Side-chain swaps in a minibinder against bacterial adenine phosphoribosyltransferase

Target, adenine phosphoribosyltransferase: MDFDKIVGRVQDFPKKGILFYDLMPVFQDPVSFRALIAEMAKPYLSDSIKKVVGIEARGFILGAPIADRIGAGFVPVRKKGKLPGEVSSLSYQLEYGTDTIEVQAGAIKPGDKVLLVDDLLATGGTARAAIDLIKKQGGEVLCVSVAIELTGIGGRERVAPVPIKSILVYPA

Starting binder: DAEADLRAADRYADLLLDAALLVSAAGLFSYSVSLDELANAVYSVLEEEFGVSPEEFDDLADAYLRVIERYRQ

Predicted starting complex, target first:
């Protein structure tokens, strides 16, 4: 399926100089949505991936059905205070502002092979933080899998050396 | 202050995409609305659901554009 012909583009949105890429037309159509999930899951059908991690909230959209397709558990990573029970968190000093992300304690077990899934990779900061949090739990992040990778904004460099698999690659 | 711009750009991208998702879930992307109406819907969601003023969001967008410009050089 040619997802490039389905993805919406809105020039100068929300602001002049920005090109917005819209995945909703792909998600809203059952044929293209199933095809996207199948294509993103395909490399991992015969892997021993134990967990798929999705970053809130958009990583849940593709992460959960991919986890189901490949026979893995799904584990959400959320902003501080959103998960019940005991959590493991990654917190930074408030020097330039902060994001704190959390995962439920024990959700990633030592030695678990993990696929990190999101809809879009931009600057890579949130993905890097999730990778570090998964490693703190003893997990091994095999790949970052996204529907759209933006180039010219440093995201691939930020998540290195974890490999990225992208369905679509667009300039930022 | 390139590190601050990267964090602002991260926050910008996350906020924009989350707000656009909510606008799309409400069916507003699937209607023939104008670009201005769509932008206003996003700004309203940012303020009402995320506590981010239009002025604050515009500052984040400027940081995002600065990051893109630095990579082009």
């Amino acid at each position: 399926m040619d997802f490039d012909k389905i993805v919406g583009r809105v020039q100068d949105f929300p602001k002049k100089g920005i090109l917005f890429y819209d995945l909703m037309p792909v998600f809203q159509d059952p044929v293209s949505f199933r095809a996207l999930i199948a294509e993103m899951a395909k490399p991992y059908l015969s892997d021993s991936i134990k967990k798929v991690v999705g970053i809130e909230a958009r990583g849940f959209i593709l992460g959960a059905p991919i986890a189901d397709r490949i026979g893995a558990g799904f584990v959400p990573v959320r902003k501080k205070g959103k998960l019940p029970g005991e959590v493991s968190s990654l917190s930074y000093q408030l020097e330039y502002g902060t994001d704190t992300i959390e995962v439920q304690a024990g959700a990633i077990k030592p030695g678990d092979k993990v696929l990190l899934v999101d809809d879009l990779l931009a600057t890579g900061g949130t993905a890097r933080a999730a990778i570090d949090l998964i490693k703190k739990q003893g997990g091994e992040v095999l790949c970052v899998s996204v529907a759209i990778e933006l180039t010219g904004i440093g995201g691939r460099e930020r998540v290195a050396p974890v490999p990225i698999k992208s369905i679509l690659v667009y300039p930022a | 202050d390139a590190e601050a711009d990267l964090r602002a750009a991260d926050r910008y991208a996350d906020l924009l995409l989350d707000a656009a998702l909510l606008v799309s879930a409400a069916g507003l992307f699937s209607y023939s609305v104008s670009l201005d109406e769509l932008a206003n819907a996003v700004y309203s969601v940012l303020e009402e659901e995320f506590g981010v003023s239009p002025e604050e969001f515009d500052d984040l967008a400027d940081a995002y554009l600065r990051v893109i410009e630095r990579y082009r050089q």

All structures and changes in binding described here were computed, not measured.

The first variant carried Y12F in the binder's first helix, where the tyrosine lay against target I18. Compared with the starting design, predicted binding was stronger. F12 kept that contact and added target P14, suggesting that this nonpolar patch suited a ring without a hydroxyl. The variant became the reference, the design on which further swaps were made and against which they were judged.

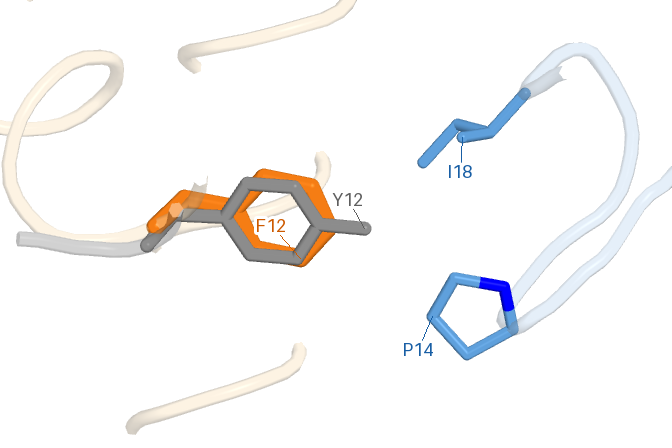
Y12F beside target P14 and I18, with the old side chain gray, the new one orange and target residues blue. Here and below, any dashes link polar atoms that lie close in one sampled model; the text goes by what most predictions agree on, which may be fewer bonds.

R11Q+D14E+L21F changed the same helix. R11 had grazed target Y96, D14 had formed a salt bridge with target R58, and L21 had rested on target M24, R58 and I61. The variant's affinity was estimated to be higher than that of the reference. Q11 lay against target L94 and Y96 and hydrogen-bonded to the backbone of E95 and Y96. E14 kept the salt bridge and reached target T126, while F21 presented a larger surface to the leucine's former partners. Any of these could have helped, and all were carried forward.

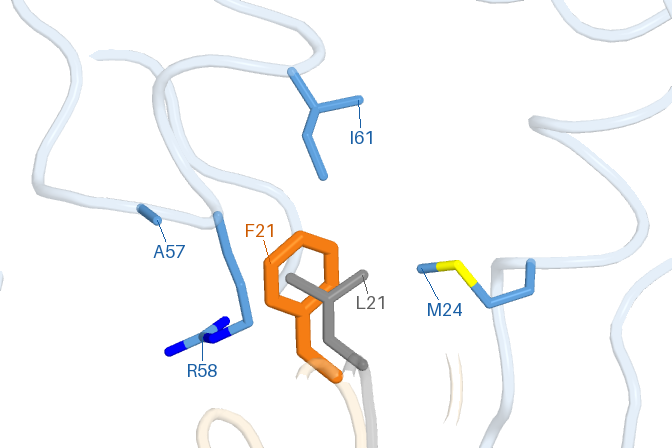
L21F among target M24, A57, R58 and I61.

L35F+I68E altered the second and third helices. L35 had only skirted target residues V10 to F13, and I68 had contacted target I153 and A172. The predicted interaction suffered greatly. F35 touched V10, while E68 kept I153 but lost A172. The ring may have been too bulky, or the carboxylate poorly matched to nearby backbone oxygens. Neither swap was kept.

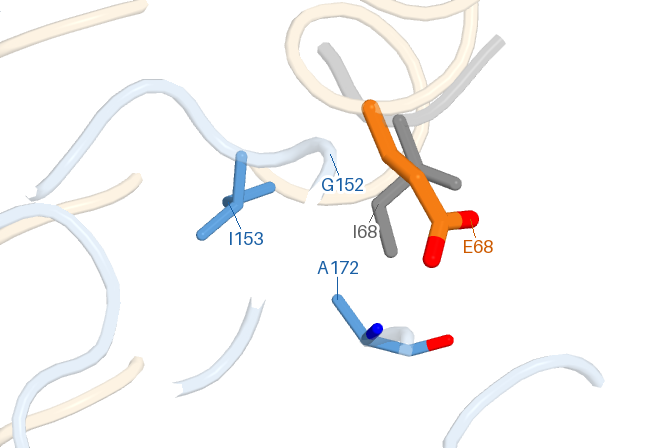
I68E near target G152, I153 and A172.

L35V+I68R replaced the same leucine and isoleucine. This variant was expected to bind more strongly than the reference. V35 settled against target V10 and F13. R68 retained the isoleucine's contacts and added hydrogen bonds to the target backbone at G17 and A172. Arginine can donate such bonds where glutamate cannot, which may explain the contrast, although the smaller residue at 35 could also have mattered. This became the reference.

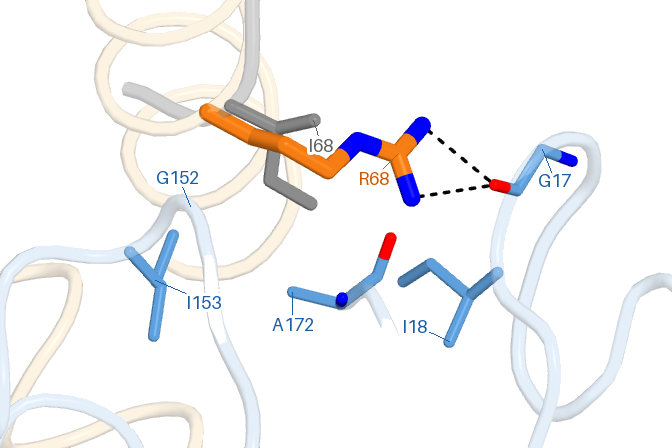
I68R with target G17, I18, G152, I153 and A172.

In S24Q+Y31K+Y71L, the original S24 had just brushed target M24. Y31, in a binder loop, had touched target V10 and hydrogen-bonded to D22, and Y71 had covered target G152, I153 and G154. With these swaps, predicted affinity fell. Q24 gained a hydrogen bond to D22, but K31 made no lasting contact and L71 lost G154. Flat rings plausibly fitted these surfaces better, though no single swap could be blamed. The reference stood.

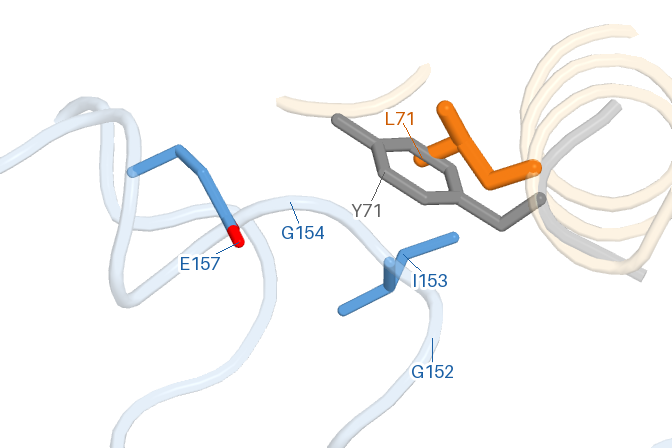
Y71L beside target G152, I153, G154 and E157.

A4R lengthened a residue near the binder's amino terminus that had scarcely reached target E95. Against the reference, computed binding was about equivalent. R4 formed a salt bridge with E95, but binder R7 already paired with that glutamate, so another partner probably added little. The swap was not adopted.

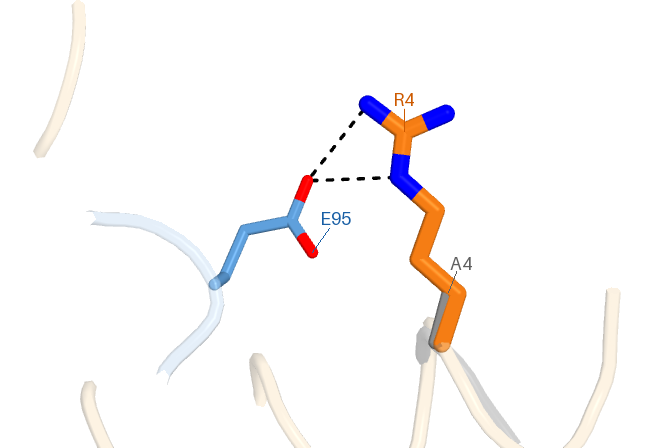
A4R and target E95.

A13T+S24K changed two small residues in the first helix, A13 at the fringe of target A122 and T123, and S24 at the fringe of target M24. Affinity was estimated to be lower than that of the reference. T13 met A122, and K24 met M24 and formed a salt bridge with target D22. However, binder V35 lost target V10 and binder Y64 traded target T123 for I18, so the new contacts may have come at their expense. Both swaps were dropped.

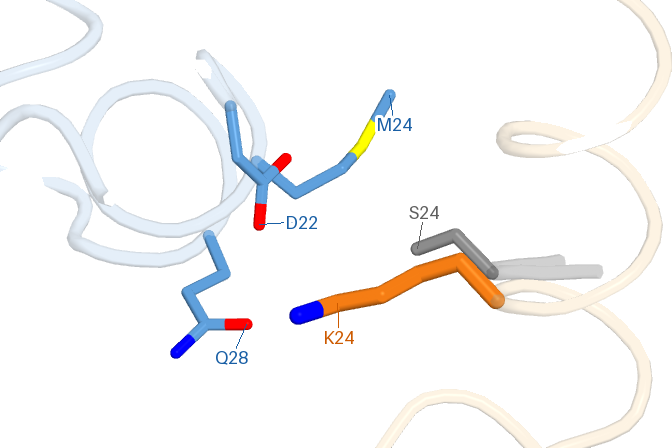
S24K near target D22, M24 and Q28.

V45A shortened a second-helix residue that had no persistent contact with the target. The modelled interaction suffered severely. A45 made no contact either, but the binder shifted, and its R7 lost target Q93, L94 and the salt bridge to E95. The valine may have supported the packing of the binder's own helices, and it was retained.

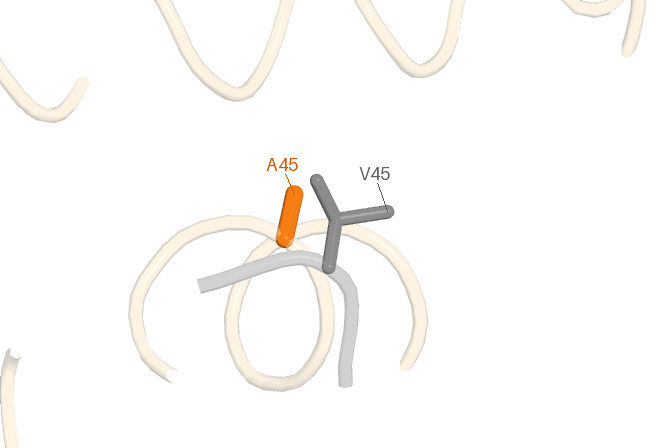
V45A, with no target residue close enough to be drawn.

A4R+F29W+N40D combined the swap near target E95 with changes to F29, a loop residue lying against target V10, F13 and F20, and to N40, which did not engage the target. The variant was expected to bind on par with the reference. R4 again paired with E95, and D40 stayed out of contact. W29 preserved the phenylalanine's contacts and hydrogen-bonded to target D22. The site apparently tolerated a larger aromatic ring, but the reference was unchanged.

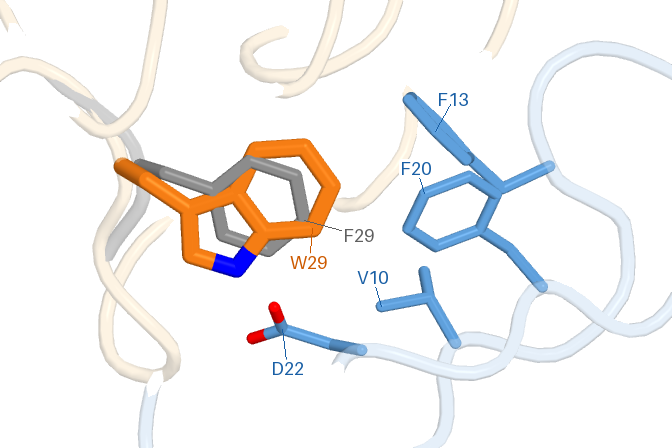
F29W among target V10, F13, F20 and D22.

S24K by itself replaced the serine at the edge of target M24. With this swap, predicted affinity fell. K24 again touched M24 and paired with target D22, and binder V35 again lost target V10. The lysine was therefore unfavorable even without A13T, perhaps because a long side chain crowded the area where binder Y31 already bonded to D22. Serine stayed.

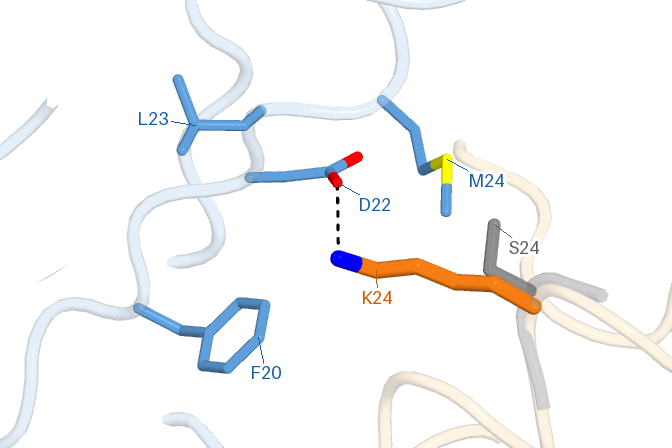
S24K beside target F20, D22, L23 and M24.

A4R+D59E joined the replacement of A4, marginally in touch with target E95, to a lengthening of D59, which had hydrogen-bonded to target Y96 from the third helix. Relative to the reference, predicted binding was much the same. R4 made its salt bridge and E59 kept the hydrogen bond, so either acid seemed able to serve Y96. Neither swap was taken up.

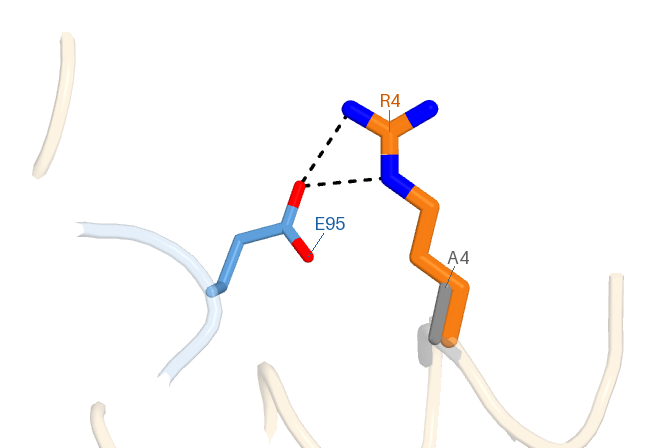
A4R next to target E95.

S24W+F29M+L60K changed the serine bordering target M24, the ring lying on target V10, F13 and F20, and a third-helix leucine resting on target E95 and Y96. Affinity was estimated to be far below that of the reference. W24 reached target F13 and M24, but M29 held no stable contact and K60 only grazed Y96. Binder R7, A8 and Q11 also lost interactions with E95. Weakening two separate patches probably outweighed anything the tryptophan offered, and the variant was set aside.

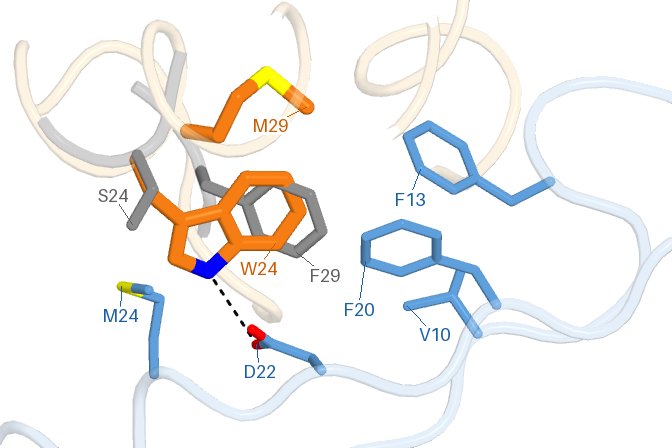
F29M and S24W with target V10, F13, F20, D22 and M24.

S24K+Y31K put lysines in place of the serine near target M24 and the tyrosine that contacted target V10 and D22. The predicted interaction suffered. K24 paired with D22, K31 lost the tyrosine's contacts, and binder F29 parted from target F13. Because S24K had been unfavorable alone, the share due to Y31K remained uncertain. The reference was kept.

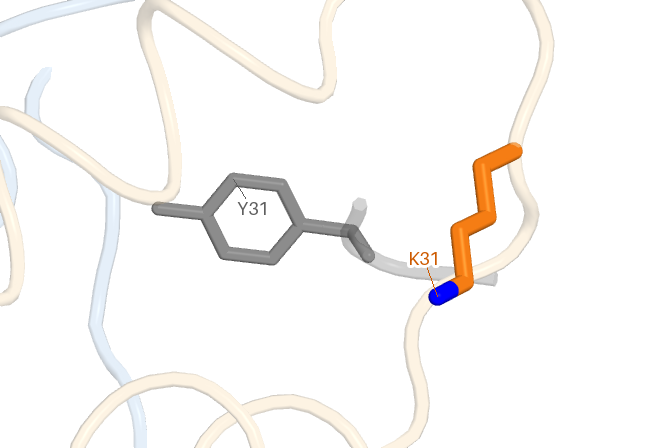
Y31K, with the previous binder overlaid on the variant's pose.

In L6Q+A8N+A39M, L6 had made no regular target contact, whereas A8 had sat against target E95 and A39 against target F13. The variant was expected to bind far more weakly than the reference. It could not be placed reliably on the target, so no new contacts could be assigned. Larger residues may not have fitted where the alanines sat, but the cause was unresolved, and the swaps were discarded.

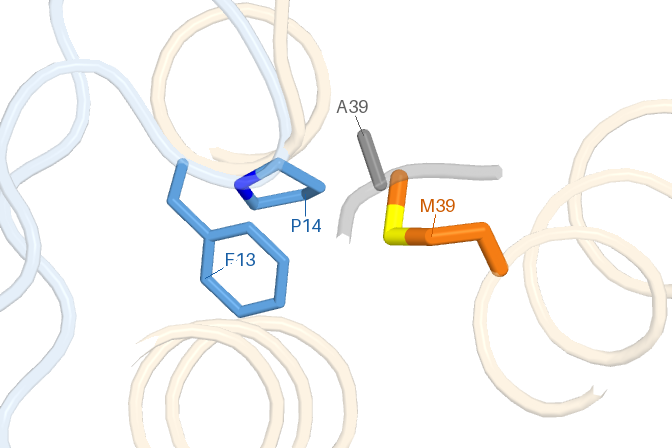
A39M near target F13 and P14, with the variant overlaid on the earlier design's pose.

F29M+V35L+V67M replaced F29 and V35, which had shared target V10 and F13, and V67, which had touched target I153. With these swaps, predicted affinity fell sharply. M29 merely brushed target D22, L35 made only glancing contact, and M67 left I153. Binder Y31 also lost V10 and D22. As in the earlier F29M variant, the ring's contacts disappeared, suggesting that flexible methionine was a poor substitute, although it was never tested alone.

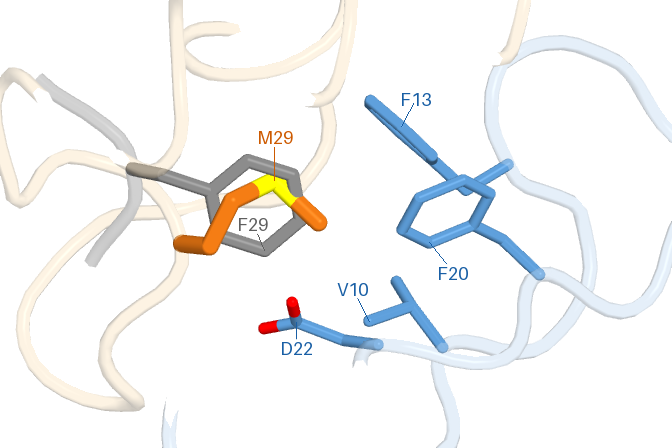
F29M with target V10, F13, F20 and D22.

The best design overall carried R11Q+Y12F+D14E+L21F+L35V+I68R. It had a confidently modelled interface and was predicted to bind far more strongly than the starting binder.

Final binder: DAEADLRAADQFAELLLDAAFLVSAAGLFSYSVSVDELANAVYSVLEEEFGVSPEEFDDLADAYLRVRERYRQ

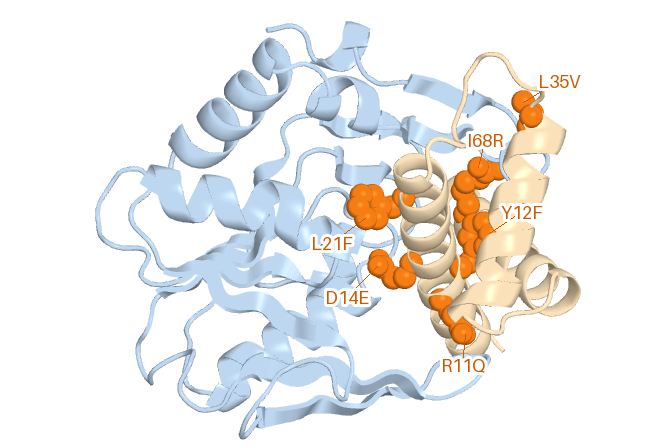
The final complex, with the target pale blue, the binder pale orange and side chains that differ from the start as orange spheres.

For this target, the predictions favored close nonpolar packing supported by hydrogen bonds to its backbone. Phenylalanine at binder position 12 covered target P14 and I18, and at 21 it covered M24, R58 and I61. An aromatic ring at 29, with Y31 and a compact valine at 35, served the target's V10, F13 and F20 patch. Binder R7, Q11 and L60 held the target loop around E95 and Y96, while acids at 14 and 18 paired with target R58. Near target I153, the favored design used V67, Y71 and a hydrogen-bond donor, arginine, at 68.

The predictions argued against lysine at binder position 24 and against trimming V45, even though it lay outside the interface. Less certainly, since these swaps came in combinations, they disfavored other large residues at 24 or 35, glutamate at 68, enlarging A8 or A39, and removing the rings at 29, 31 or 71. Added salt bridges to target D22 or E95 brought no predicted gain.